# Shaping a nanobody against LSm3

A phenylalanine on a strand of LSm3, the eukaryotic U6 snRNA-associated Sm-like protein, is a landmark of this binding site: all three CDR loops of the starting nanobody touch it.

Target sequence: MVDNVDPQQTTNTIEEPLDLFRLSLDEQIYVKMRNDRELRGRLHAYDQHLNIILGNVEETIYKSTKRNIPMLFVQGDGVVLVALH

Starting nanobody: QVQLVESGGGPVEAGGSLRLSCAASGRNIMKTATAWFRQAPGKEREFLSVLMRQVISPSIADSVKGRFTMSRDPAKITVYLQMNGLKPEDTAVYYCAAFREPPHRALTGMLFKQDWGQGTQVTVSS

In silico complex, binder last:
């Protein structure tokens, strides 16, 4: 008779944007901004306010203009969508 | 314009260690994020490690994982890069970068570009 109670208060489930960032660290991600900018880059850091640091960023504006940016700080209030790449 | 100043570079033998420092000259521009990069001869700048606000990210370049560690002075905004087990391929100019708020926030307040320091040379002899 083994009473195996695991008091898991902080779960490993992916239910919040921070869970996605935590699991996406060092991975290529896609970020859509509210001003029609799209960013593709490697996720190097994030914080509790969904601010992120991307490296080797390809920025696309209106699906036509592309720029490469070595490193970019992205403020969380401007983010509409984040996806794994 | 505020400048970032790297220091602590120099010649070192393979297997040796160095600790680099990065400090802001003038205004405190390191409060959003500070990062270490390096650029070896003939290569593009390579991301190494980043501190976002008070938290050092576990993201670190694969080439230096387990050997390089970023840290900070809790009383100041000086950041460090501890480099252990140095190899000849670590020979590069090492840069710190910080993110300055744009002078005009209306259009670019969501994206901050990096400002670079002048760099400090690390040369690892075999």
């Amino acid at each position: 008779m083994v009473d195996n109670v695991d008091p898991q208060q902080t779960t490993n489930t992916i239910e919040e944007p921070l869970d996605l960032f935590r699991l996406s660290l060092d991975e290529q991600i896609y970020v859509k901004m509210r001003n029609d900018r799209e960013l593709r880059g490697r996720l190097h850091a994030y914080d509790q306010h969904l601010n992120i640091i991307l490296g080797n960023v390809e920025e696309t504006i209106y699906k036509s203009t592309k720029r490469n940016i070595p490193m970019l700080f992205v403020q969380g209030d401007g983010v509409v969508l984040v996806a794994l790449h | 314009q505020v400048q970032l100043v790297e220091s602590g570079g120099g010649p070192v033998e393979a297997g040796g260690s160095l600790r680099l420092s990065c400090a802001a000259s003038g205004r405190n521009i390191m409060k959003t994020a500070t990062a270490w990069f390096r650029q070896a001869p003939g290569k593009e700048r390579e991301f190494l490690s980043v501190l976002m606000r008070q938290v050092i990210s576990p993201s670190i370049a694969d080439s230096v994982k387990g050997r390089f560690t970023m840290s900070r002075d809790p009383a100041k905004i000086t950041v460090y890069l501890q480099m252990n087990g140095l190899k000849p391929e670590d020979t590069a100019v090492y840069y710190c970068a910080a993110f300055r708020e744009p002078p005009h926030r209306a259009l670019t307040g969501m994206l901050f570009k990096q400002d670079w320091g002048q760099g400090t040379q690390v040369t690892v002899s075999s």

Numbering runs sequentially along each chain, rather than by an antibody scheme. The phenylalanine is target F73, and nearby M71, L72 and I53 extend the hydrophobic surface. CDR2 also reaches a more polar stretch around target H44 and D47. All mutations are in the nanobody, and each variant is built on and compared with the running best. The structures here are models, so every effect on binding is a prediction, not a measurement.

## 1. F99L

F99L is predicted to be strongly deleterious. In CDR3, F99 lies against target I53, M71, L72 and F73. Leucine keeps the hydrophobic character but loses the flat ring, and the variant has no reliable pose. Being nonpolar is apparently not enough here.

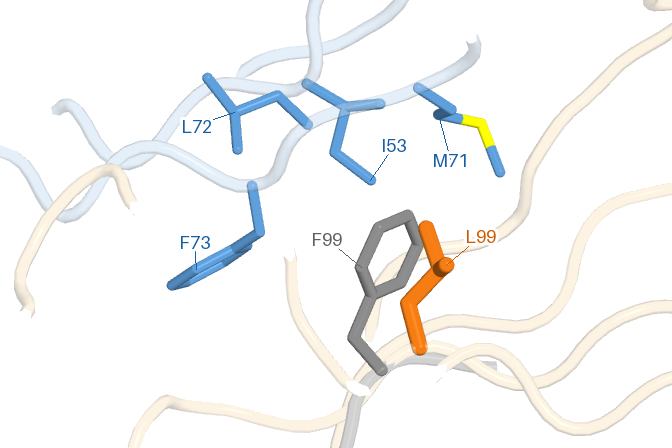
F99L beside target I53, M71, L72 and F73, with the old side chain gray, the new one orange and target residues blue. Throughout, dashed lines are the polar contacts of just the one model drawn; only those that persist from model to model count as bonds in the text.

## 2. A35L and Q114V

Together, A35L and Q114V are expected to hurt badly. A35 in CDR1 rests on target M71, while Q114 in CDR3 grazes target I69, P70 and M71. No convincing complex emerges. Leucine may overfill a space suited to alanine, though valine could also be responsible.

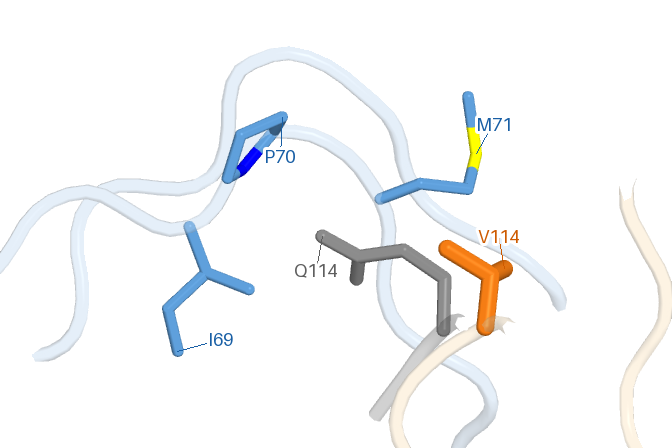
Q114V with target I69, P70 and M71.

## 3. S59Y and F112Y

Pairing S59Y with F112Y is predicted to be highly deleterious. S59 in CDR2 touches target L25 and hydrogen-bonds to target D26 and H44. F112 in CDR3 lies on target F73, and their backbones share a hydrogen bond. The variant's placement is uncertain; a ring replacing the small serine may be harder to accommodate than one extra hydroxyl at 112.

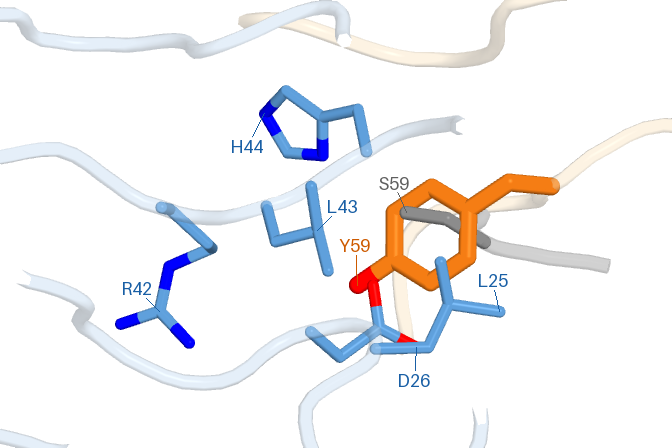
S59Y laid onto the earlier pose, near target L25, D26 and H44.

## 4. M52L and R53W

A large penalty is predicted for M52L with R53W, a deleterious CDR2 pair. M52 nestles among target A45, Y46, D47, N51, I52, I53 and F73, and R53 forms a salt bridge with target D47. Branched leucine may fit less well than flexible methionine, and tryptophan removes the charge. The model finds no dependable pose.

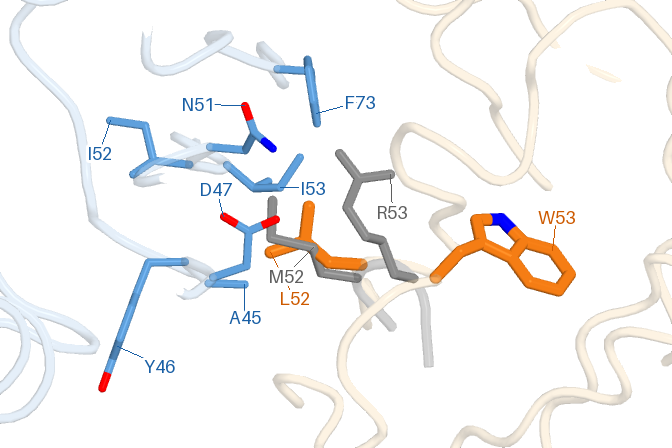
M52L and R53W among target residues including Y46, D47, I53 and F73.

## 5. S57G

S57G is expected to hurt. This CDR2 serine hydrogen-bonds to the backbone of target H44 and touches target A45. Glycine has no side chain and allows more backbone motion, which may explain why the variant lacks a well-defined pose.

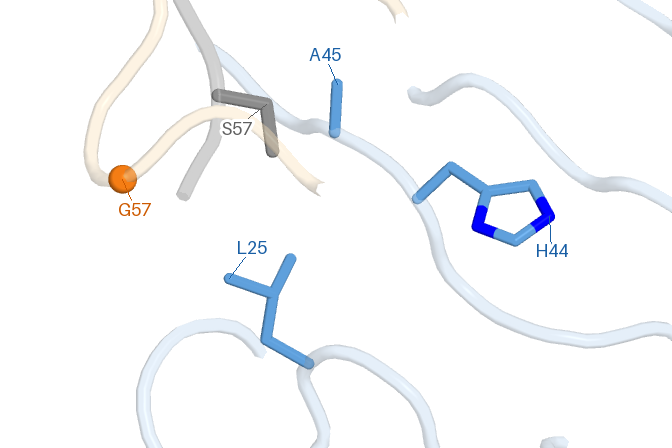
S57G laid onto the earlier pose, near target L25, H44 and A45.

## 6. R53H and F99V

R53H with F99V is predicted to be beneficial, and this variant becomes the running best. H53 replaces the salt bridge to target D47 with a hydrogen bond and close packing. V99 touches only target F73, while nanobody Q114 gains a backbone hydrogen bond with target M71.

The compact valine may let CDR3 settle against the target strand. Leucine at 99 fared poorly, however, so shrinking the residue is no general rule, and neither mutation can be credited alone.

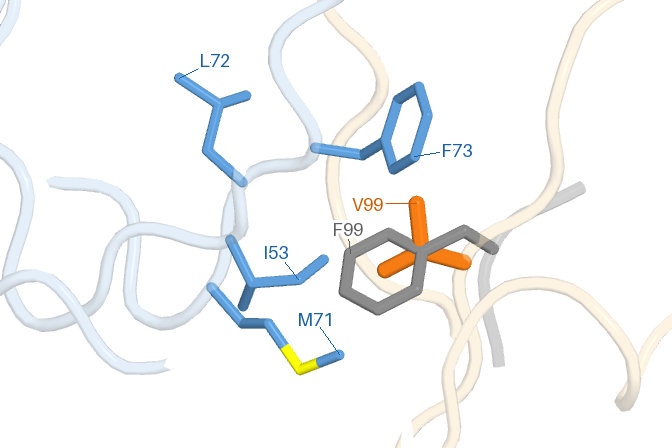
F99V with target I53, M71, L72 and F73.

## 7. E101L and P102V

The CDR3 pair E101L and P102V is expected to hurt severely. E101 has no lasting target contact, whereas P102 leans on target Q75. Proline restricts the backbone, so replacing it could loosen the loop. The variant cannot be placed with confidence.

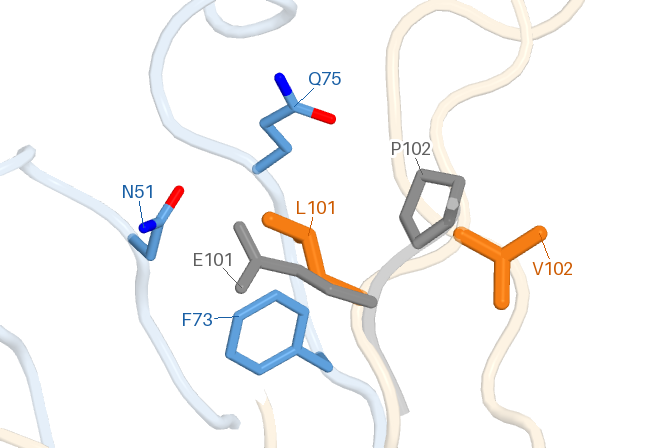
E101L and P102V near target N51, F73 and Q75.

## 8. A33N and E101D

A33N combined with E101D is predicted to be deleterious. A33 in CDR1 sits on target I53; in a shifted pose, N33 and D101 both meet target F73 instead. Nanobody Q54 gains a hydrogen bond to target H49, but nanobody T32 leaves target F73, and H53 loses its hydrogen bond to target D47. Polar groups may be poor partners for this hydrophobic patch.

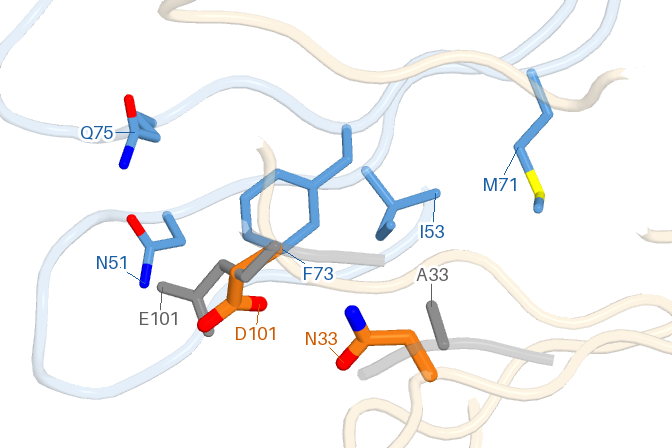
A33N and E101D near target I53, M71 and F73.

## 9. A97M and L111A

A97M and L111A, both in CDR3, are expected to hurt substantially. M97 makes fuller contact with target M71 than alanine does. However, A111 holds none of the leucine's contacts with target M33, L39, L72 and V74, and nanobody A33 comes away from target I53. Losing a hydrophobic anchor is the likelier cause.

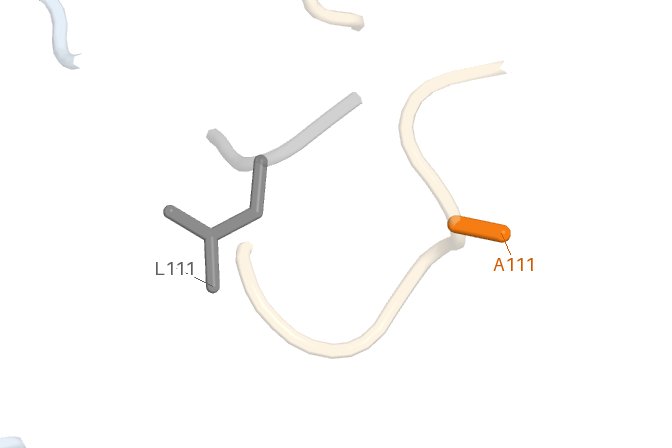
L111A with the old binder laid onto the new pose, where no target residue is close enough to draw.

## 10. S59I and F112M

The prediction for S59I with F112M is strongly deleterious. Isoleucine cannot make the serine's side-chain hydrogen bonds in the region of target D26 and H44. Methionine removes the ring lying on target F73 and Q75. Either loss could account for the unresolved pose.

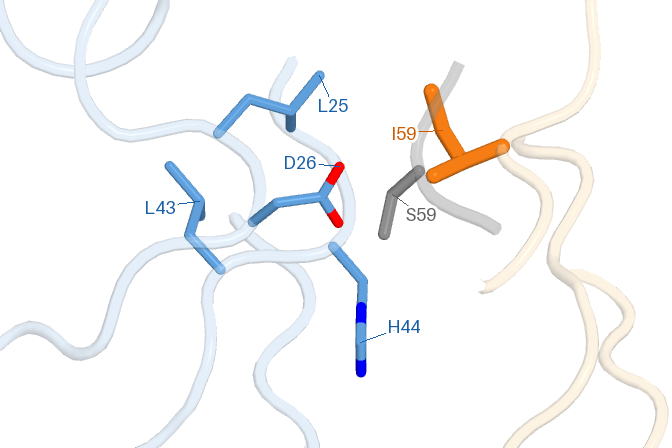
S59I laid onto the earlier pose, near target L25, D26 and H44.

## 11. V50P and G109T

V50P plus G109T is expected to hurt greatly. V50 in CDR2 contacts target H44, and G109 in CDR3 just brushes target Q75. Proline removes a backbone hydrogen-bond donor, and threonine forbids some conformations open to glycine. No trustworthy pose results, perhaps because the nanobody's own backbone is strained.

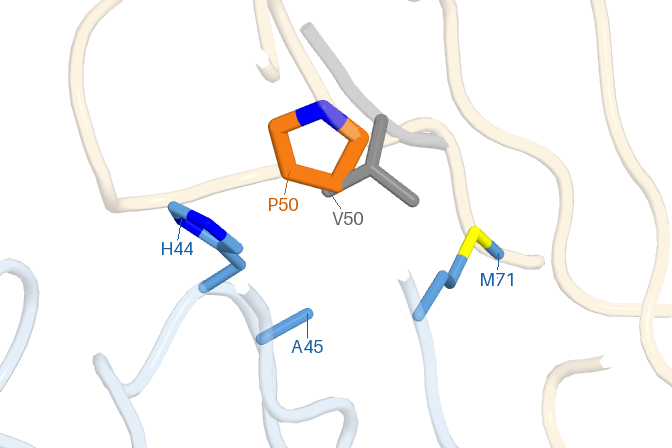
V50P laid onto the earlier pose, near target H44, A45 and M71.

## 12. T32V and S59E

T32V alongside S59E is predicted to be very deleterious. The nanobody adopts a different pose: V32 in CDR1 loses the threonine's contact with target F73, and E59 lands on target V80, away from the serine's partners. In the former pose, glutamate would sit near acidic target D26, so repulsion may contribute.

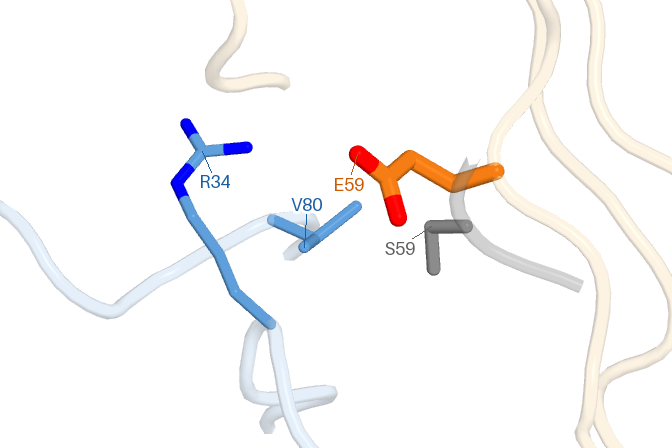
S59E with the old binder laid onto the new pose, near target R34 and V80.

## 13. P102I and K113I

Introducing P102I and K113I into CDR3 is expected to hurt considerably. P102 touches target Q75, while K113 only skims target I69, M71 and L72. Despite those hydrophobic neighbors, the variant has no credible pose. As with P102V, lost loop rigidity is a possible cause.

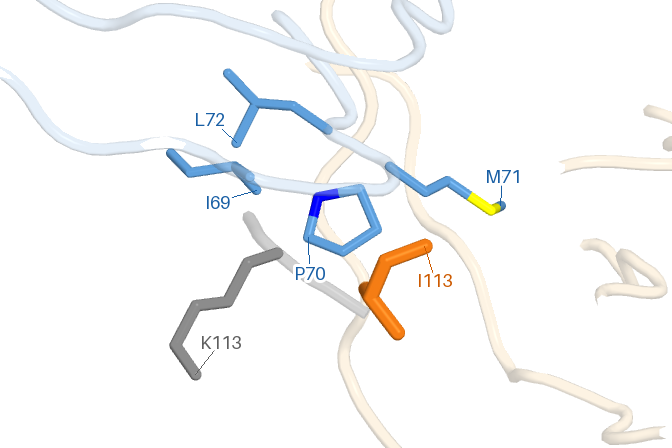
K113I laid onto the earlier pose, near target I69, P70, M71 and L72.

## 14. S59K and P102Y

S59K with P102Y is predicted to be severely deleterious. Lysine could in principle pair with target D26, and tyrosine could cover target Q75, yet the model settles on no clear arrangement. Every replacement tried at 59 is larger than serine, suggesting limited room, although each comes with a second mutation.

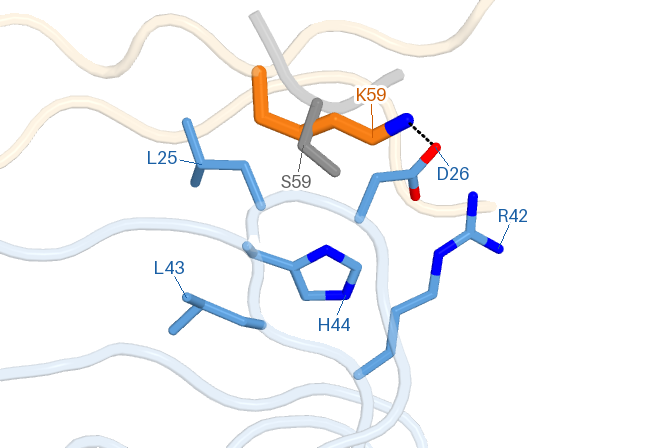
S59K near target L25, D26, R42 and H44.

## 15. P58S

P58S is expected to help, and it joins R53H and F99V in the running best. P58 in CDR2 rests on target L25, whereas S58 touches target A45. Nanobody I56 now reaches target L18 and Y46 and forms a backbone hydrogen bond with Y46. In exchange, H53 lets go of target D47, and S57 loses its hydrogen bond to the target H44 backbone.

Removing the proline plausibly frees CDR2 to align with the edge of the target strand.

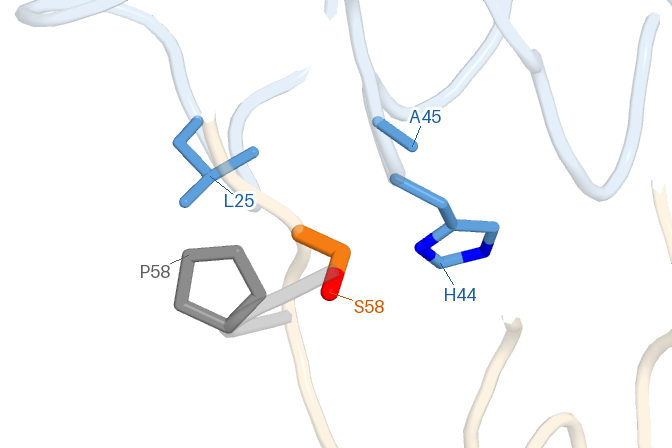
P58S with the old binder laid onto the new pose, near target L25, H44 and A45.

## 16. V50M and S57A

V50M together with S57A is predicted to be deleterious. M50 extends from target H44 to target A45 and I53, and A57 keeps the serine's packing and backbone hydrogen bond with target Y46. Farther away, nanobody M110 loses target M33, N35 and G78. The local contacts do not explain the decline, but the loss in CDR3 might.

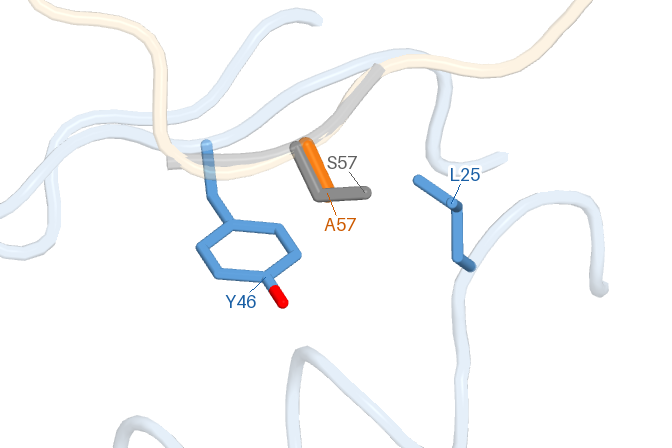
S57A with target L25 and Y46.

## 17. S57G and V99G

S57G and V99G are jointly expected to hurt a great deal. S57 pairs with the backbone of target Y46, and V99 touches target F73. Two glycines remove side-chain packing and may slacken both loops, leaving the binding mode undetermined.

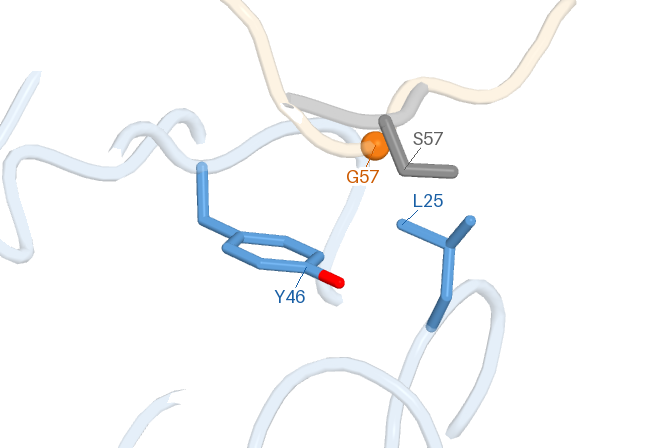
S57G near target L25 and Y46.

## What LSm3 wants from a binder

The best design overall carries R53H, P58S and F99V. It is predicted to bind far better than the start, with moderate confidence in the modeled interface.

Final nanobody: QVQLVESGGGPVEAGGSLRLSCAASGRNIMKTATAWFRQAPGKEREFLSVLMHQVISSSIADSVKGRFTMSRDPAKITVYLQMNGLKPEDTAVYYCAAVREPPHRALTGMLFKQDWGQGTQVTVSS

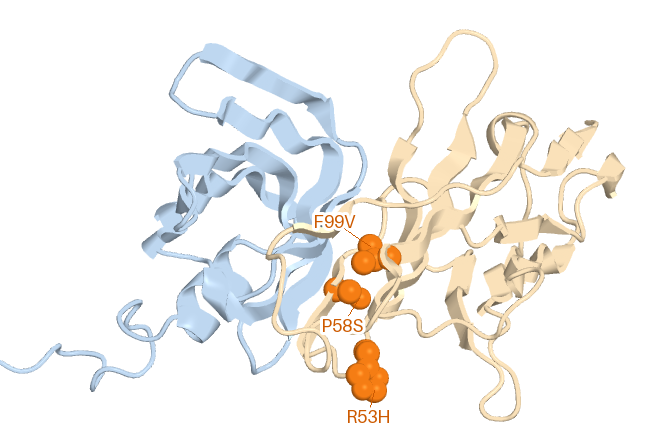
The final complex, with the target pale blue, the nanobody pale orange and side chains that differ from the start as orange spheres.

The predictions favor backbone pairing along two stretches of the target. Nanobody I56, S57 and S59 bond to target Y46 and H44, while nanobody M110, F112 and Q114 bond to target Q75, F73 and M71.

Hydrophobic side chains fill in around these bonds. The favored nanobody has a flexible methionine at 52, a leucine at 111 against target M33, L39, L72 and V74, and phenylalanine at 112 and valine at 99 against target F73. Small residues appear to suit 33 and 35, and serines suit 57 to 59. The salt bridge to target D47 seems dispensable.

The predictions discourage glycine at 57 and leucine in place of phenylalanine at 99. Less certainly, since the evidence comes from paired mutations, they argue against enlarging S59, trimming L111 or replacing P102.